Student: The target is 4-carboxymuconolactone decarboxylase from Actinomycetes: MNSDEQYERGLEALRQAAGGAGQRLLDTLADVSPELSYRSVAWSYGDLYVRPQLARRDRELLTLGILTGLGGADAQLEVHVNGALNAGLTPGEIVEALLQSVVYCGVPRAVNATLVAKKVFAERNMLPVPTTAAG

The starting nanobody is: QVKLQESGGGLVQPGGSLRLSCASSVPVRRIITMGWYRQAPGKQRELVAGIYQFGGTNYADSVKGRFTISRDDAKNTVFLQMNSLTTEDTAVYYCNAYGFRSGELQEYWGQGTQVTVSS

In silico complex, binder last:
């Protein structure tokens, strides 16, 4: 697959995974670093995220954990909470993943990530998050 | 051999309208940003309006509410609708694009089209 085809595959994968949240974030980069916008599409979505070795929902769980641990990645957390929902994860599953991260990256990072998730859930009318039966 | 071709410039009365077109030989979906710059005599080139890959737009303060940038992916063309023109809008207008070809960022400029607003 040539680089142009990889980029175009990345555009479709971005639309399916991150949706409008991802597209809007990348547009904010276009006038300062079109290179970073290109690389984010081509390398992340057009190469890594479409690999069959992990399903998208599993990749989103891993990504949420990594971003939570990094800190300072609220824009990326918002994109990937949306991506997790688009991949079929429930708000409860997302909250559980963020809770698990406490034992590895501490309460402040988990709280911050959970507040980002809350913002996304509010925008989608998914609050309050059910604790047992709703997915 | 990517080319940007501007058209639609000309002479117009104050208060009038013009529509600039910029046709691209590359599919606009492969272009990260396209935009219009202008350069008046004795002034530096300035951004007028930009349009991004996913539909975001940006406008210079001096043209907000009067100019509208848009794109037509089927025609590989970006448009600048200029309304309520004043003599301060007189300039050469250049189309600009940043796109990727074979994994490398390329910047493209058109030749420019003159817009003259005069009584």
């Amino acid at each position: 697959m040539n680089s142009d085809e990889q980029y175009e595959r990345g555009l479709e994968a971005l639309r399916q995974a991150a949706g409008g949240a991802g597209q809007r974030l990348l547009d904010t980069l276009a006038d300062v670093s079109p290179e970073l916008s290109y690389r984010s599409v081509a390398w992340s979505y057009g190469d890594l995220y479409v690999r069959p070795q992990l399903a998208r929902r599993d990749r989103e769980l891993l990504t949420l954990g990594i971003l939570t641990g990094l800190g300072g990645a609220d824009a990326q957390l918002e994109v990937h909470v949306n991506g997790a929902l688009n991949a079929g994860l429930t708000p409860g599953e997302i909250v559980e993943a963020l809770l698990q991260s406490v034992v590895y990256c501490g309460v402040p990072r988990a709280v911050n990530a959970t507040l980002v998730a809350k913002k996304v859930f509010a925008e989608r009318n998914m609050l309050p998050v059910p604790t047992t039966a709703a997915g | 051999q990517v080319k940007l071709q501007e058209s639609g410039g000309g002479l117009v009365q104050p208060g009038g309208s013009l529509r600039l077109s910029c046709a691209s030989s590359v599919p606009v979906r492969r272009i990260i940003t396209m935009g219009w710059y202008r350069q008046a005599p004795g002034k530096q080139r300035e951004l007028v309006a930009g349009i991004y890959q996913f539909g975001g737009t940006n406008y210079a303060d001096s043209v907000k509410g009067r100019f509208t940038i848009s794109r037509d992916d089927a025609k590989n063309t970006v448009f600048l609708q200029m309304n309520s023109l004043t003599t301060e809008d007189t300039a050469v207008y250049y189309c600009n694009a940043y796109g990727f070809r074979s994994g490398e960022l390329q910047e493209y400029w058109g030749q420019g089209t003159q817009v003259t607003v005069s009584s």

Tutor: All structures and outcomes here are computed predictions, untested by experiment.

Student: Tell me if F54R, numbering sequentially along the nanobody, compromises binding.

Tutor: Yes, predicted binding is severely compromised. Phe54 in CDR2 rests against the target's Leu11, Leu14, Gln23, Leu26 and Asp27, and its backbone hydrogen-bonds to Asp27. With arginine, no reliable complex emerges. That leucine-rich patch probably suits a nonpolar ring much better than a charge, so Phe54 stays.

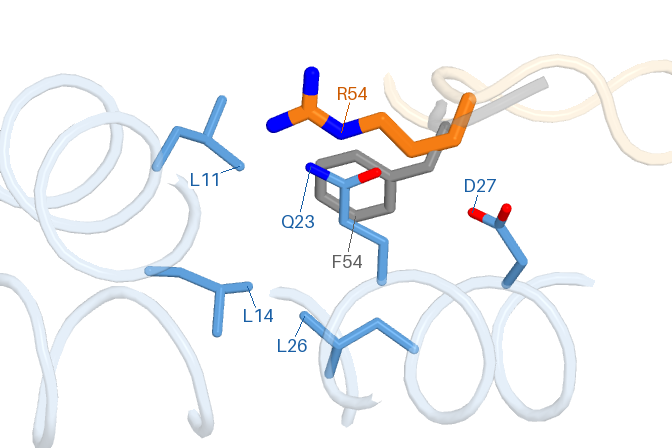
F54R beside the target's Leu11, Leu14, Gln23, Leu26 and Asp27, with the old side chain gray, the new one orange and target residues blue. In every panel, a dashed line is a polar contact in that particular model; a bond that most other predictions lack is treated as absent in the text.

Student: I'm curious whether R30I leaves the target bound more firmly than the starting design does.

Tutor: Yes, more firmly, as modelled. Arg30 in CDR1 forms salt bridges with the target's Asp4 and Glu8, whereas isoleucine packs against Glu8 and Leu11. Extending the hydrophobic contact may be worth more than ion pairs that compete with water. This becomes the best design so far.

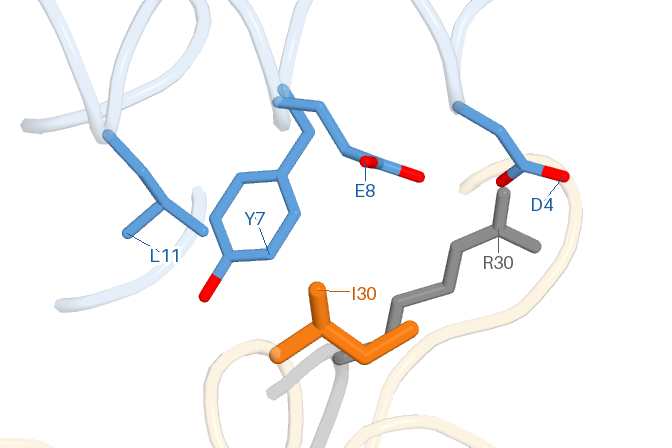
R30I with the target's Asp4, Tyr7, Glu8 and Leu11.

Student: How would F100I change the interaction with the target?

Tutor: It is predicted to weaken it. Phe100 in CDR3 spans the target's Pro34, Glu35 and Tyr38, while isoleucine keeps only Tyr38. The binder's Leu105 picks up Glu35, but apparently cannot make up for the broad ring. Phe100 remains.

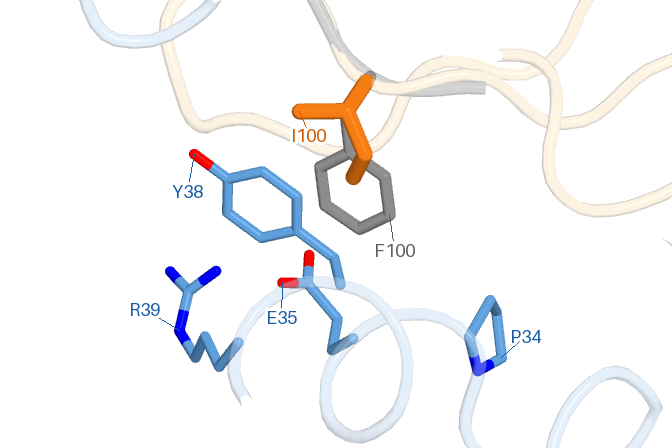
F100I with the target's Pro34, Glu35, Tyr38 and Arg39.

Student: If G103Y were adopted, would it be worth keeping?

Tutor: No, predicted binding declines. Gly103 in CDR3 makes a backbone hydrogen bond to the target's Ser3. Tyrosine instead lies against Ser3, Tyr38, Arg39 and Trp43, hydrogen-bonding to Gln6, Trp43 and, through its backbone, Arg39. These richer contacts don't explain the decline; perhaps the loop needs glycine's flexibility.

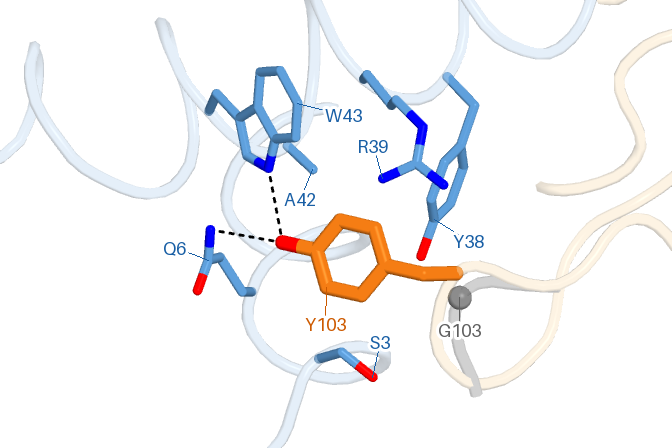
G103Y with the target's Ser3, Gln6, Tyr38, Arg39, Ala42 and Trp43.

Student: I'm worried F54R/S102N/G103F/L105F might wreck binding. Should I be?

Tutor: Yes, binding is predicted to worsen drastically, with no dependable placement on the target. Besides Phe54, this design alters CDR3 residues that hold the target's Asp4 and Ser3 by backbone hydrogen bonds and touch Pro34. F54R was already very damaging alone, so we learn little about the others.

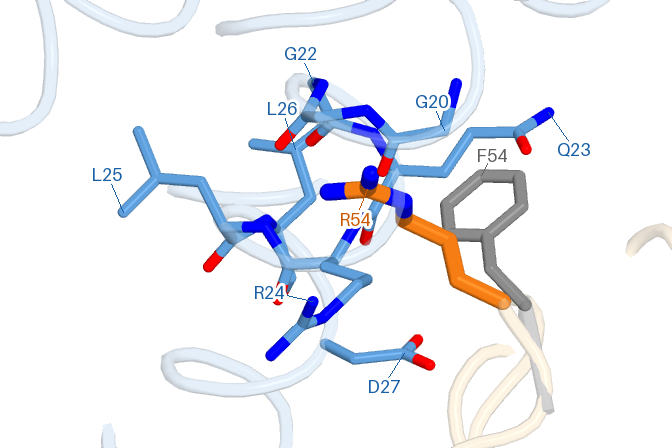
F54R, with the variant laid onto the earlier design's pose, near the target's Gly20 through Asp27.

Student: Is I30T harmful or helpful to the complex?

Tutor: Harmful, in the prediction. Threonine still touches the target's Glu8 but loses Leu11, and the binder's Tyr52 stops packing against Asp31. A shorter, more polar side chain seems less able to reach the leucine, so Ile30 stays.

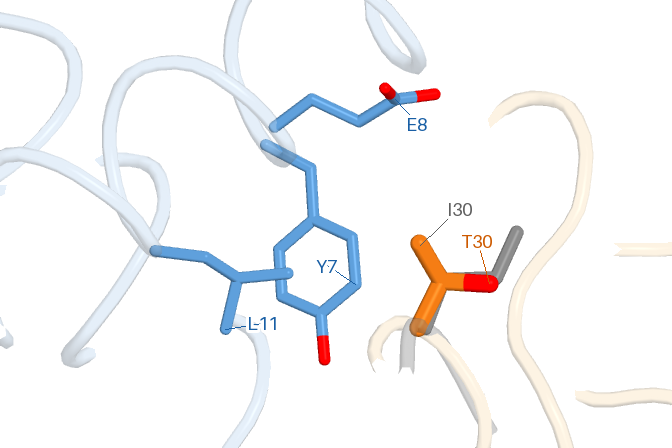
I30T with the target's Tyr7, Glu8 and Leu11.

Student: Tell me if Y52F/F54Y/G55P/F100L compromises binding.

Tutor: Yes, heavily: no credible bound arrangement is predicted. Tyr52 had covered the target's Asp27, Ala30 and Asp31, and Gly55's backbone had bonded to Asp27. Proline lacks an amide hydrogen and restricts the loop, but the rings at 54 and 100 change too, so the cause is unresolved.

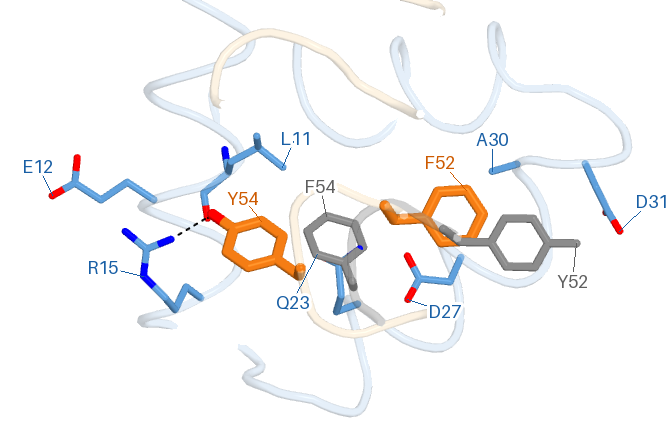
F54Y and Y52F with the target's Leu11, Glu12, Arg15, Gln23, Asp27, Ala30 and Asp31.

Student: Does Y98V leave the target bound more firmly than the best design so far does?

Tutor: Yes, the prediction is firmer binding. Tyr98 in CDR3 has no consistent contact, whereas valine packs against the target's Pro34. The binder's Gly103 also gains a backbone hydrogen bond to Arg39. A compact nonpolar side chain may let the loop settle closer. The best design so far now carries R30I/Y98V.

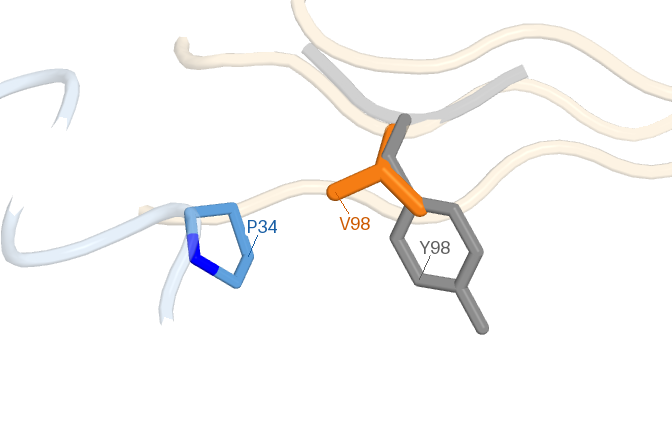
Y98V with the target's Pro34.

Student: How would R101K change the interaction?

Tutor: It likely wouldn't change predicted binding. Arg101 in CDR3 only grazes the target's Asp4, and lysine forms a salt bridge with it. The cost of shedding water may offset that attraction. Arg101 is retained.

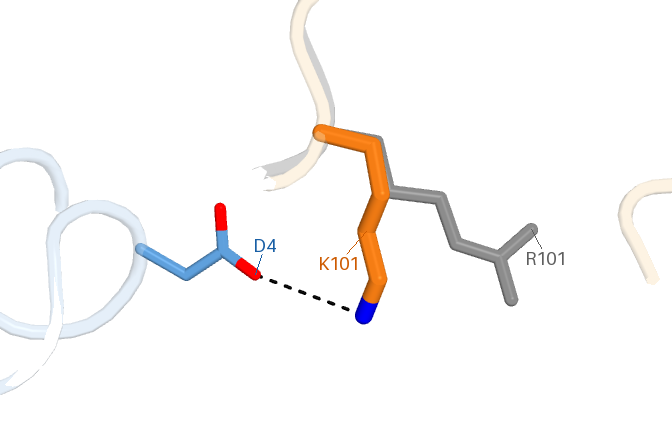
R101K with the target's Asp4.

Student: Would I32V/F54I/F100L/R101I be worth keeping?

Tutor: No, predicted binding falls sharply, and the complex is no longer convincingly modelled. Ile32 in CDR1 had nestled against the target's Ala30, Pro34 and Tyr38. Shortening it while removing both phenylalanine rings and the charge near Asp4 plausibly strips away too much contact, though the effects can't be separated.

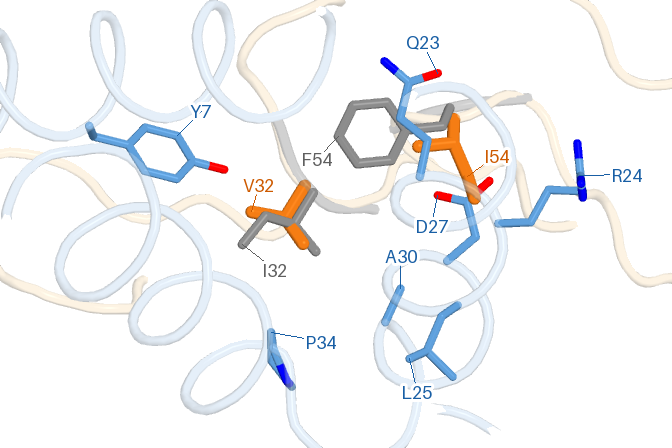
F54I and I32V, with the variant laid onto the earlier design's pose, near the target's Tyr7, Gln23, Arg24, Leu25, Asp27, Ala30 and Pro34.

Student: Should I worry about T33K/G56I/N58K/G99L?

Tutor: Yes, binding is expected to worsen. Lys33 loses threonine's hydrogen bond to the backbone of the target's Ala30. Ile56 keeps its backbone bond to Asp27 and adds packing there, Lys58 merely brushes Asp31, and Leu99 finds no stable partner. The binder's Ile32 also loses Tyr38, Val98 loses Pro34, and Tyr52 loses a hydrogen bond to Asp31. Together the substitutions seem to unsettle their neighbors, and none is kept.

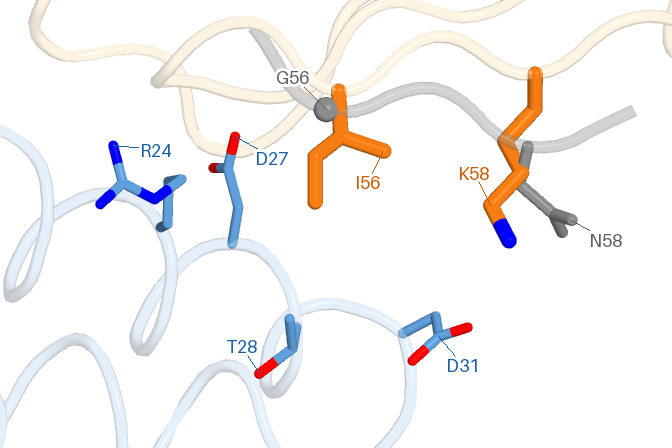
G56I and N58K with the target's Arg24, Asp27, Thr28 and Asp31.

Student: Is I30V/F54W/F100I/G103N harmful or helpful?

Tutor: Very harmful, by prediction, leaving no trustworthy docking. Tryptophan may crowd the target's leucine patch, and valine may fall short of Leu11. However, F100I and another replacement of Gly103 each hurt alone, so no single substitution can be blamed.

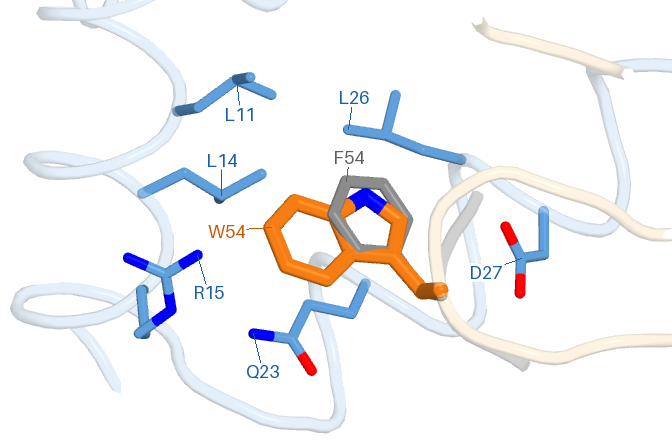
F54W with the target's Leu11, Leu14, Arg15, Gln23, Leu26 and Asp27.

Student: Tell me if F54R compromises binding with Ile30 and Val98 in place.

Tutor: Yes, predicted binding again collapses, without a well-defined complex. The gains elsewhere apparently cannot replace Phe54's fit against the target's leucines, even though Asp27 offers arginine an opposite charge nearby.

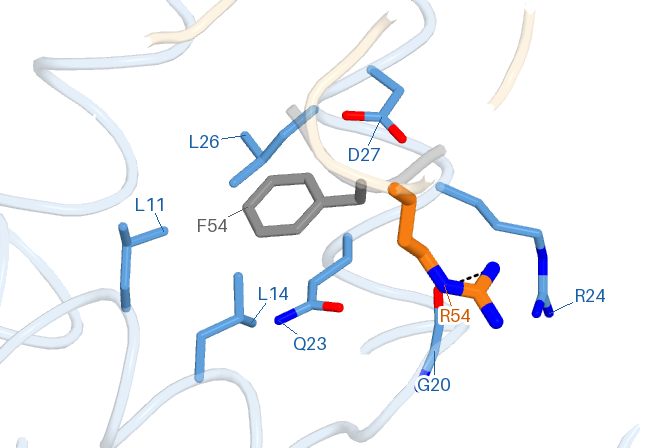
F54R with the target's Leu11, Leu14, Gly20, Gln23, Arg24, Leu26 and Asp27.

Student: I'm curious whether G56S gives a firmer hold than the best design so far.

Tutor: No, it is modelled as about equally firm. Serine preserves this CDR2 position's backbone bond to the target's Asp27 and adds packing and another hydrogen bond there. Meanwhile the binder's Tyr52 loses its hydrogen bond to Asp31, so the changes may cancel. Gly56 stays.

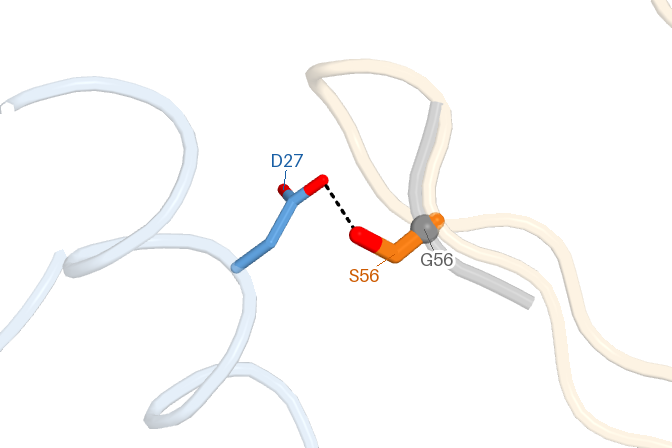
G56S with the target's Asp27.

Student: How would R29I/Y52E/F54Y/L105Q change the interaction?

Tutor: It would greatly weaken predicted binding, and no clear binding mode survives. The design removes Arg29's salt bridge to the target's Glu8 and puts a negative charge where Tyr52 met Asp27 and Asp31. It also adds polarity at the leucine patch and beside Pro34. Any of these could contribute.

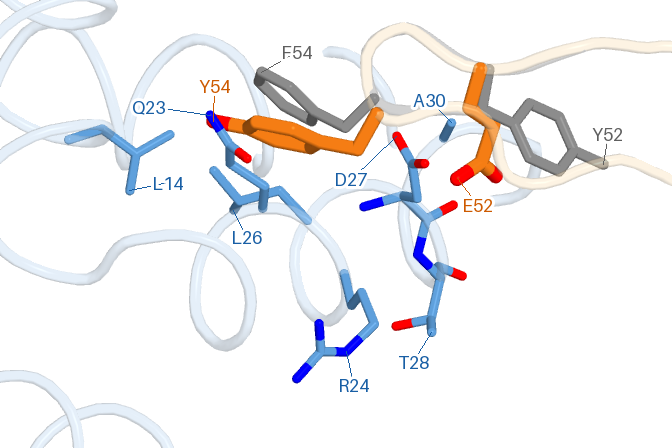
F54Y and Y52E, with the variant laid onto the earlier design's pose, near the target's Leu14, Gln23, Arg24, Leu26, Asp27, Thr28 and Ala30.

Student: If Y52M/G56M/R101K/Q106Y were adopted, would it be worth keeping?

Tutor: Yes, predicted binding improves. Met52 keeps tyrosine's packing on the target's Asp27, Ala30 and Asp31, without the hydrogen bond. Met56 retains its backbone bond to Asp27 and now lies against Asp27 and Thr28. Lys101 pairs with Asp4, Tyr106 makes no lasting contact, and Gly103 loses its bond to Arg39. Flexible methionines may mold well to this helix, and R101K alone was neutral, but the credit belongs to the group, which is carried forward.

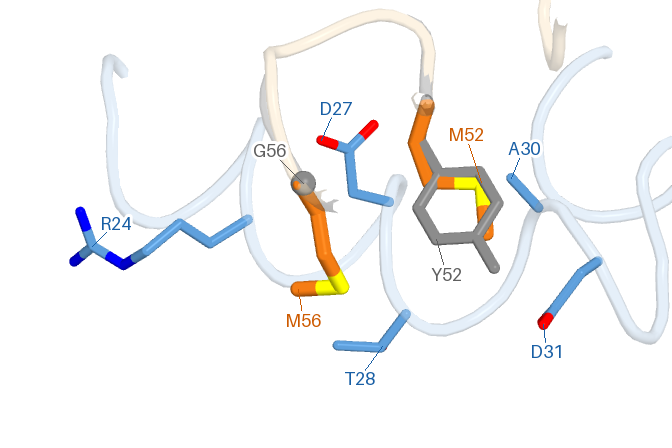
Y52M and G56M with the target's Arg24, Asp27, Thr28, Ala30 and Asp31.

Student: Which design is best overall?

Tutor: The one carrying R30I/Y52M/G56M/Y98V/R101K/Q106Y. It is predicted to bind far better than the start, with moderate confidence in its interface.

Its sequence is: QVKLQESGGGLVQPGGSLRLSCASSVPVRIIITMGWYRQAPGKQRELVAGIMQFGMTNYADSVKGRFTISRDDAKNTVFLQMNSLTTEDTAVYYCNAVGFKSGELYEYWGQGTQVTVSS

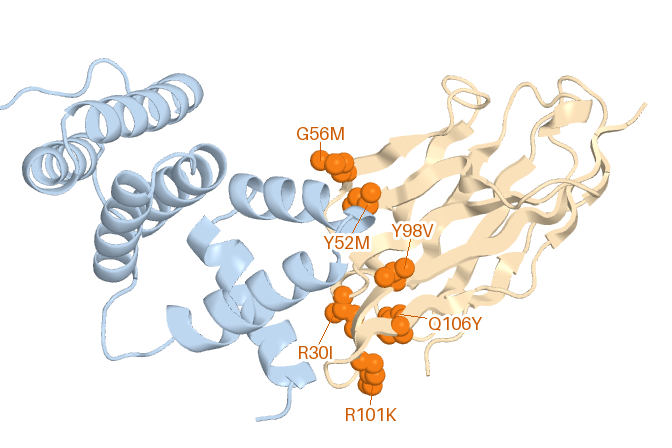
The whole final complex, with the target pale blue, the binder pale orange and side chains that differ from the start as orange spheres.

Student: What does this target want from a binder?

Tutor: The predictions favor nonpolar coverage of its helices. That means phenylalanine at binder position 54 against the target's leucines, isoleucine at 30 reaching Leu11, and Ile32, Val98, Phe100 and Leu105 gathered around Pro34. The best design also has methionines at 52 and 56, backbone hydrogen bonds from positions 53 through 56 to the target's Asp27, and salt bridges from Arg29 and Lys101 to Glu8 and Asp4.

They disfavor arginine at 54, threonine at 30, isoleucine at 100 and tyrosine at 103, where glycine does better. Every design lacking Phe54 fares far worse, though only arginine is tried there alone. Extra hydrogen bonds or salt bridges do not by themselves ensure a predicted gain.